# Shaping a minibinder for a DUF309 protein

The target is a DUF309 domain-containing protein from Bacillaceae, possibly one domain of a longer chain. Its site is mostly helical, mixing aromatic and aliphatic side chains with charged ones.

Target sequence: MVHYNQNERYIKYLCHFHYDHDFFECHEVLEEQWKLELNNEYKKVWLGLIRLAVVLYHYRRGNYTGAKKLMRHVHAYANDPTLTKMAGLDHKAFQEIVNNLQANINDHKQYKHFHLPIKDQKLYQQLIKQKNNYSSFTEDLIHKHSTRDRSDVISERNKQLQIRKNQ

Starting minibinder, 79 residues: MSKKERKKKRKEEQARIYASLSKQVDKYPNTKFKSQEAKDLFIEMQLLIDTMHGNPTAEYLPKLAKALKKFKKVIKRDN

Predicted structure:
């Protein structure tokens, strides 16, 4: 419908997905929309796309177990033609992409960038307009939120820093 | 205590907190909640758990704890 192709948070999701491939940010920004969403069917739409982003976040990091855990939910979303069309996506092309993603995760193949099958022309034009606002992908994004320990933010002004460190 | 020892203790504490919160979430039935607010909070907790996937962080543990506390209040209100 007209609302999704003007939805700022969904457009940001698609921009992060396609331009800088920041899947953690994809999930963060669309979760904000999910929390605000009053339409029960659109809550399902957003949740499906959020879970896809979390799958890709884990898959690219080599966390195949974490990625596989969510794939049932991603398939359920992709197999619903109404929910995929409500996001302006080509249903059959999206199903094929999700099937290929499952196979690649199962085979532990290296992550490779891909495009969502956007069918809505107005939505596509919104992405084109935003392209220059996004930097290209960098390897820093793969581990962006796992490389920081934020405990020092919580108590550091009182005190001694807890060093953060990820893996 | 050295920085290395402090970091190790912090990670062990985070792991204990994560395990406790995750176990509490696991006690609730999926999708059987009376209100949409309860359903949404349950999904939010599951997303946080799935995103962390056994690797708790100082950023997400407080979010999970807050969501669980609010969820418990909502469940009581709904009953």

All structures and effects of swaps are computed predictions, not measurements. Each variant is compared with the parent sequence, meaning the best design so far.

## 1. Q14N

Q: If the Q14N variant is made, does it lose grip on the target?

A: No, its predicted grip tightens. Neither glutamine nor the shorter asparagine holds a steady target contact from this spot in helix 1. The binder shifts, however, and its His53 gains hydrogen bonds to target Asn63, so the benefit may be indirect. Q14N is carried forward.

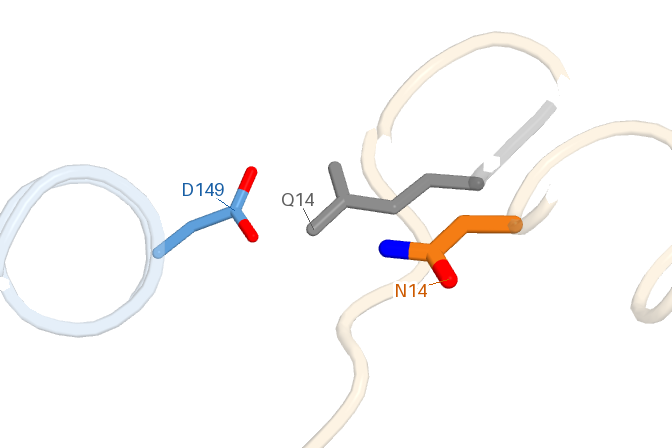
Q14N and target Asp149, with the old side chain gray, the new one orange and the target blue. Here and below, any dashes link polar atoms that lie close in one sampled model; the text counts only contacts that most of the models share.

## 2. D50L

Q: Does D50L tend to improve or spoil binding?

A: It is predicted to spoil it. In binder helix 2, Asp50 forms a salt bridge with target Lys69, makes a backbone hydrogen bond to His58 and touches Leu70. With leucine, the binder sits differently, meeting target Ile50, Arg51, Val54 and Leu70. The new contacts apparently cannot replace the charge pair.

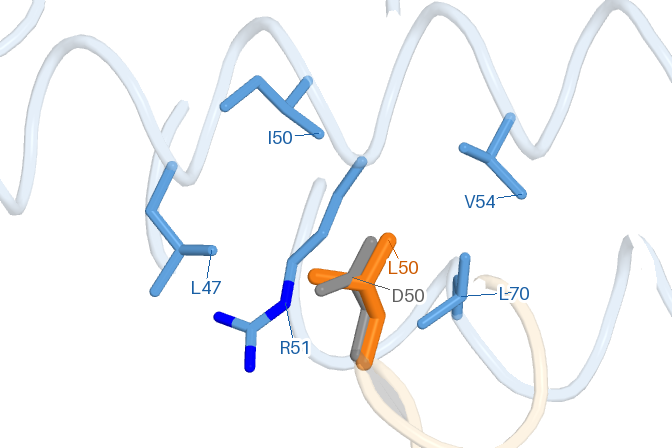
D50L with target Leu47, Ile50, Arg51, Val54 and Leu70, the parent overlaid on the new pose.

## 3. L47E

Q: Does L47E raise, lower or preserve binding?

A: It lowers predicted binding sharply. Binder Leu47, in helix 2, rests against target Leu47 and Ile50, whereas the glutamate variant cannot be placed reliably. Burying a charge against these hydrocarbon side chains is probably too costly.

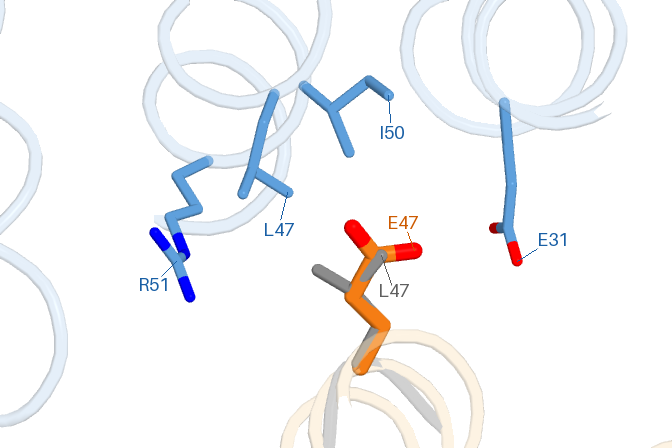
L47E on the parent's pose, with target Glu31, Leu47, Ile50 and Arg51.

## 4. D40M

Q: Would the D40M variant lose grip?

A: Yes, its modelled grip loosens greatly. Asp40 in binder helix 2 touches target Trp34 and forms a salt bridge with Lys43. Methionine yields no dependable bound arrangement, suggesting that a greasy chain cannot stand in for the charge.

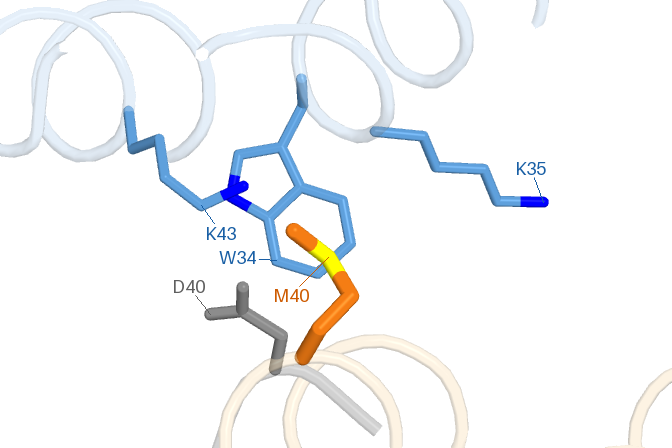
D40M on the parent's pose, with target Trp34, Lys35 and Lys43.

## 5. I43V

Q: Is I43V likely to improve or spoil binding?

A: It seems to do neither in the prediction. Valine is one carbon smaller but still reaches target Trp34 and Leu47 from helix 2, which may explain the tolerance. The parent sequence keeps Ile43.

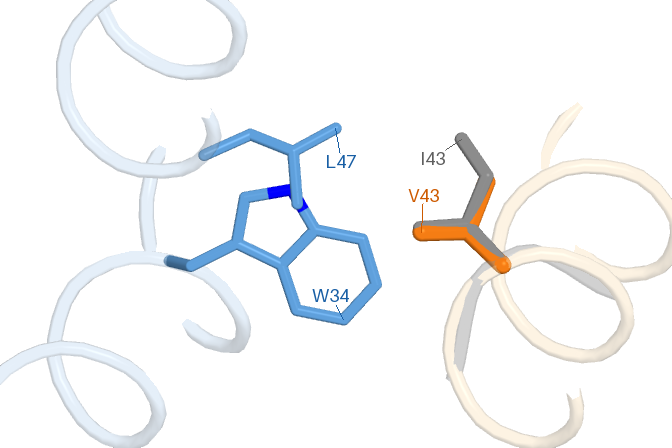
I43V with target Trp34 and Leu47.

## 6. M52F

Q: Is binding raised, lowered or preserved by M52F?

A: Computed binding is much lower. Met52, in binder helix 2, has no lasting target contact, and the phenylalanine variant has no trustworthy placement. The contacts do not explain this loss.

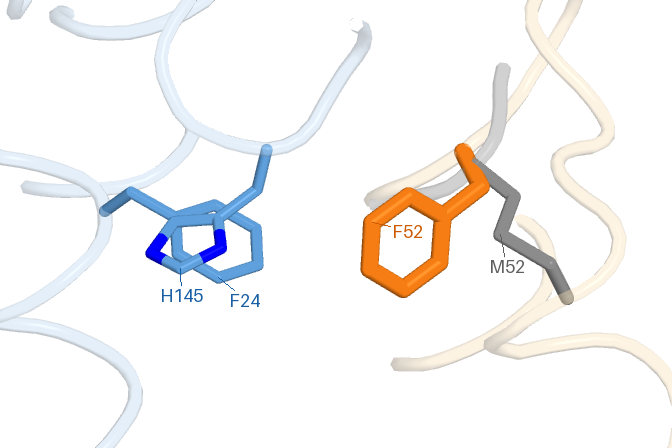
M52F with target Phe24 and His145.

## 7. Y60S

Q: Does the binder lose grip with Y60S?

A: Yes, its expected grip is far looser. From helix 3, binder Tyr60 lies against target Phe24 and Glu28 and hydrogen bonds to the latter. With serine, no convincing complex emerges. Serine keeps a hydroxyl but probably lacks the reach and surface that the ring provides.

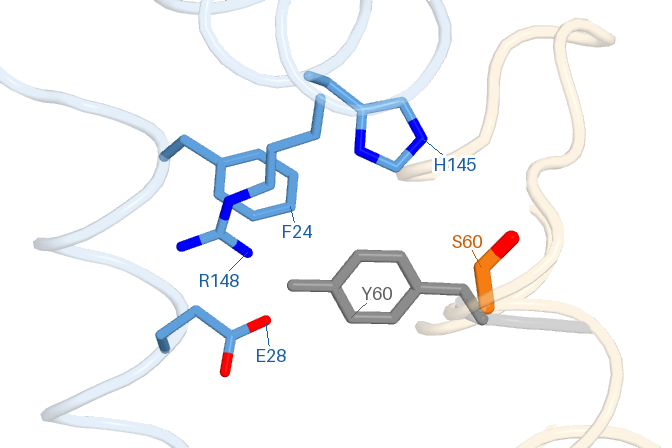
Y60S on the parent's pose, with target Phe24, Glu28, His145 and Arg148.

## 8. K63T

Q: Does the K63T swap improve or spoil binding?

A: It spoils predicted binding badly. Lys63 in binder helix 3 has no consistent partner on the target, yet threonine leaves the binder's position uncertain. Contacts offer no explanation, though lost charge or threonine's weaker preference for helices might matter.

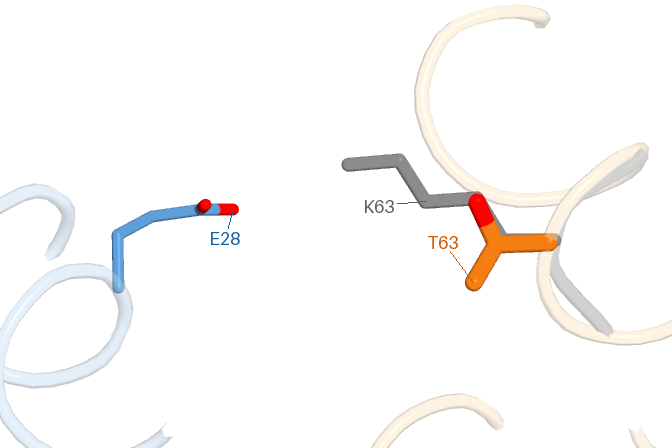
K63T on the parent's pose, with target Glu28.

## 9. T51L

Q: Does T51L raise, lower or preserve binding?

A: It raises modelled binding. Thr51 in binder helix 2 touches only target Phe24. In a shifted pose, leucine also reaches target His27 and Tyr57 and makes a backbone hydrogen bond to His58. A larger nonpolar side chain seems to fill this aromatic patch better. T51L joins Q14N in the parent sequence.

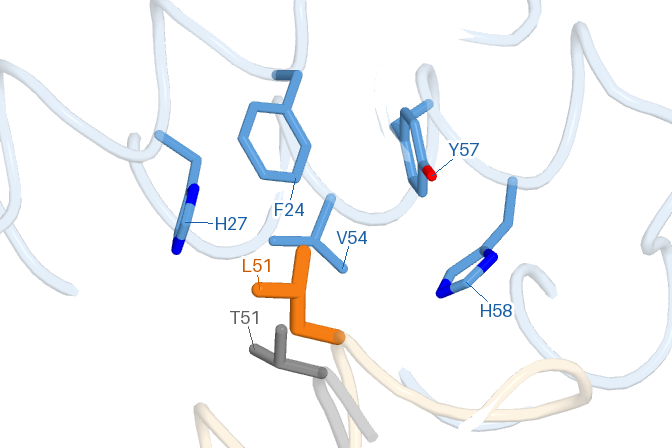
T51L with target Phe24, His27, Val54, Tyr57 and His58.

## 10. A58N

Q: Would A58N cost the binder any grip?

A: No, its predicted grip stays about the same. Ala58, in a binder loop, only grazes target Asp149, and asparagine finds no regular partner, so little seems to be at stake. Alanine stays.

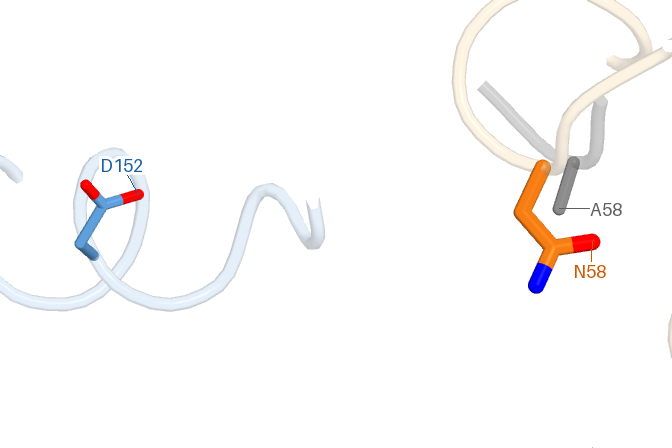
A58N with target Asp152.

## 11. H53Q

Q: Does H53Q tend to improve or spoil binding?

A: It is expected to spoil it. The binder's loop residue His53 hydrogen bonds to target Asn63, through both backbone and side chain, and lies against Thr65 and Gly66. Glutamine merely brushes this area, the pose shifts, and binder Leu51 loses its backbone bond to target His58. A flexible amide may sit here less securely than a ring.

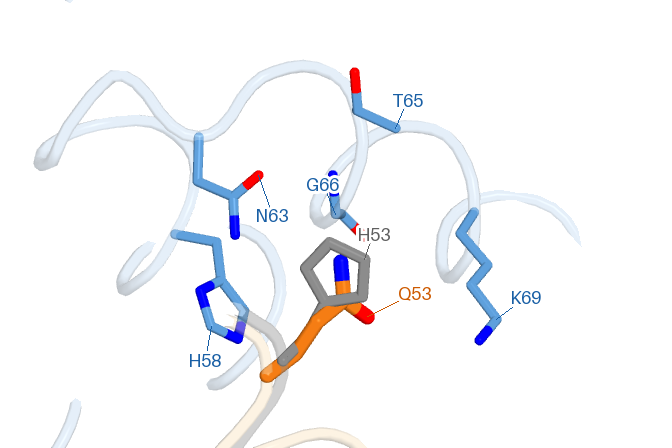
H53Q with target His58, Asn63, Thr65, Gly66 and Lys69.

## 12. H53T

Q: Does H53T raise binding, lower it or preserve it?

A: It lowers computed binding. Threonine retains the loop's backbone hydrogen bond to target Asn63 but loses histidine's other bond and its packing against Thr65 and Gly66. It is probably too short to cover that surface.

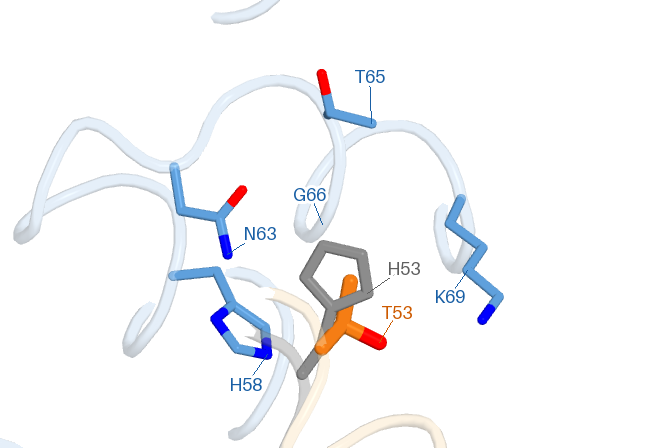
H53T with target His58, Asn63, Thr65, Gly66 and Lys69.

## 13. H53Y

Q: If H53Y is made, does the grip loosen?

A: No, the modelled grip is about the same. Despite a shifted pose, tyrosine keeps the backbone bond to target Asn63 and covers Thr65 and Gly66. Added contact with target Lys69 may offset losing the other Asn63 bond. The parent sequence retains His53.

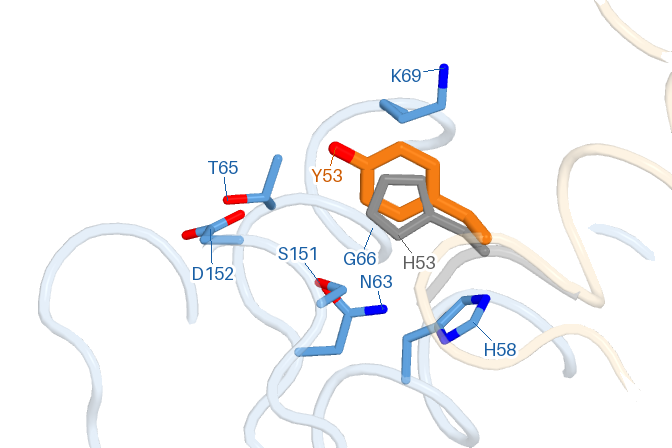
H53Y with target residues including Asn63, Thr65, Gly66 and Lys69, the parent overlaid on the new pose.

## 14. E44Y

Q: Is E44Y likely to improve or spoil binding?

A: It is predicted to improve it. In the parent sequence, Glu44 of helix 2 touches only target Trp34, while tyrosine spans Glu31, Trp34 and Lys35. The ring offers a broader surface, and removing a negative charge near target Glu31 may also help. E44Y is carried forward.

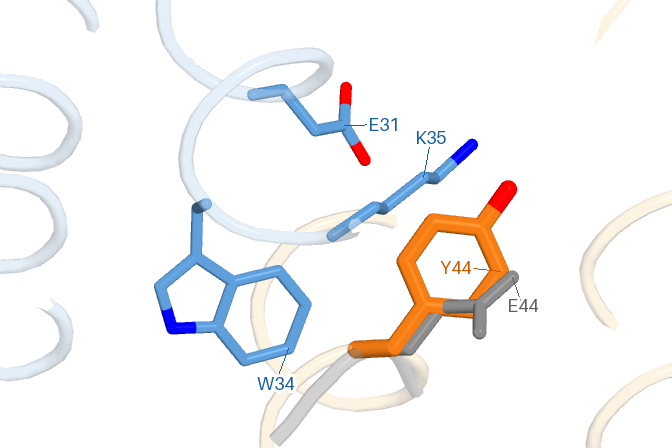
E44Y with target Glu31, Trp34 and Lys35.

## 15. Y60R

Q: Is binding raised, lowered or preserved by Y60R?

A: Predicted binding falls steeply. Binder Tyr60 meets target Phe24 and hydrogen bonds to Glu28. Arginine could in principle pair with that glutamate, but the variant finds no reliable position. As with serine, the missing aromatic ring is a likely cause.

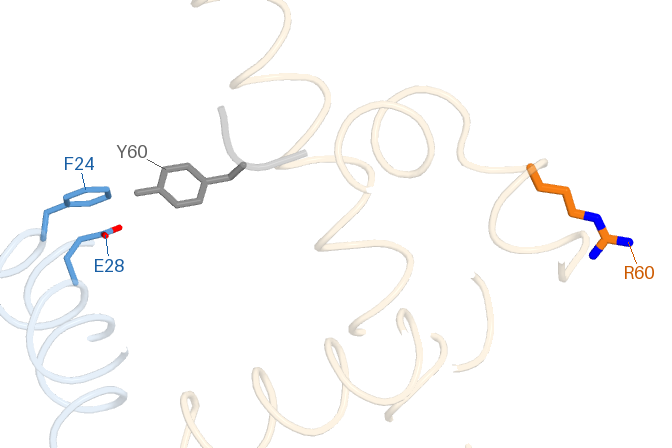
Y60R on the parent's pose, with target Phe24 and Glu28.

## 16. H53N

Q: Would the H53N variant lose grip?

A: Yes, its computed grip loosens severely. Histidine ties the binder loop to target Asn63, Thr65 and Gly66, while asparagine leaves the complex too uncertain to assign contacts. Hydrogen bonding ability without a ring again appears insufficient.

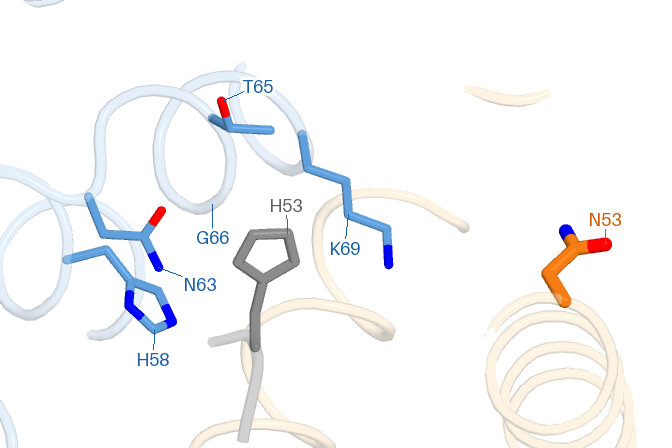
H53N on the parent's pose, with target His58, Asn63, Thr65, Gly66 and Lys69.

## 17. D50N

Q: Does D50N tend to improve or spoil binding?

A: It spoils expected binding greatly, leaving no credible docking arrangement. Asparagine nearly matches binder Asp50 in shape but cannot form its salt bridge with target Lys69. Together with D50L, this points to the charge as the important feature.

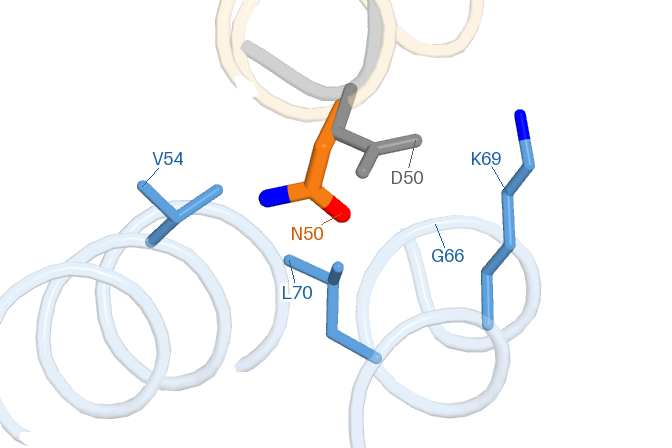
D50N on the parent's pose, with target Val54, Gly66, Lys69 and Leu70.

## What the target wants from a binder

The best design is Q14N/E44Y/T51L, which has a confidently modelled interface and is predicted to bind far better than the start.

Final sequence: MSKKERKKKRKEENARIYASLSKQVDKYPNTKFKSQEAKDLFIYMQLLIDLMHGNPTAEYLPKLAKALKKFKKVIKRDN

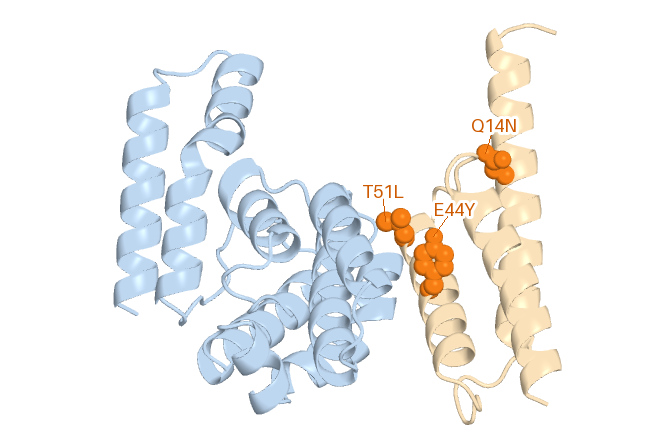
The final complex, target pale blue and binder pale orange, with the Q14N/E44Y/T51L side chains as orange spheres.

The predictions favor a nonpolar face on binder helix 2, flanked by acids. Leu47 and either isoleucine or valine at 43 cover the target's Trp34, Leu47 and Ile50. Binder Tyr44 adds a ring beside target Trp34, and binder Leu51 fits against target Phe24, His27 and Tyr57. On the flanks, binder Asp40 and Asp50 pair with target Lys43 and Lys69.

Beyond that helix, they favor histidine or tyrosine at binder position 53, over target Thr65 and Gly66, and tyrosine at 60, against target Phe24 and Glu28. Binder Asn14 seems to help indirectly.

They disfavor neutralizing either aspartate, putting a charge at binder position 47, or removing the rings at 53 and 60. M52F and K63T are also best avoided, since even positions without steady target contacts can matter greatly to predicted binding.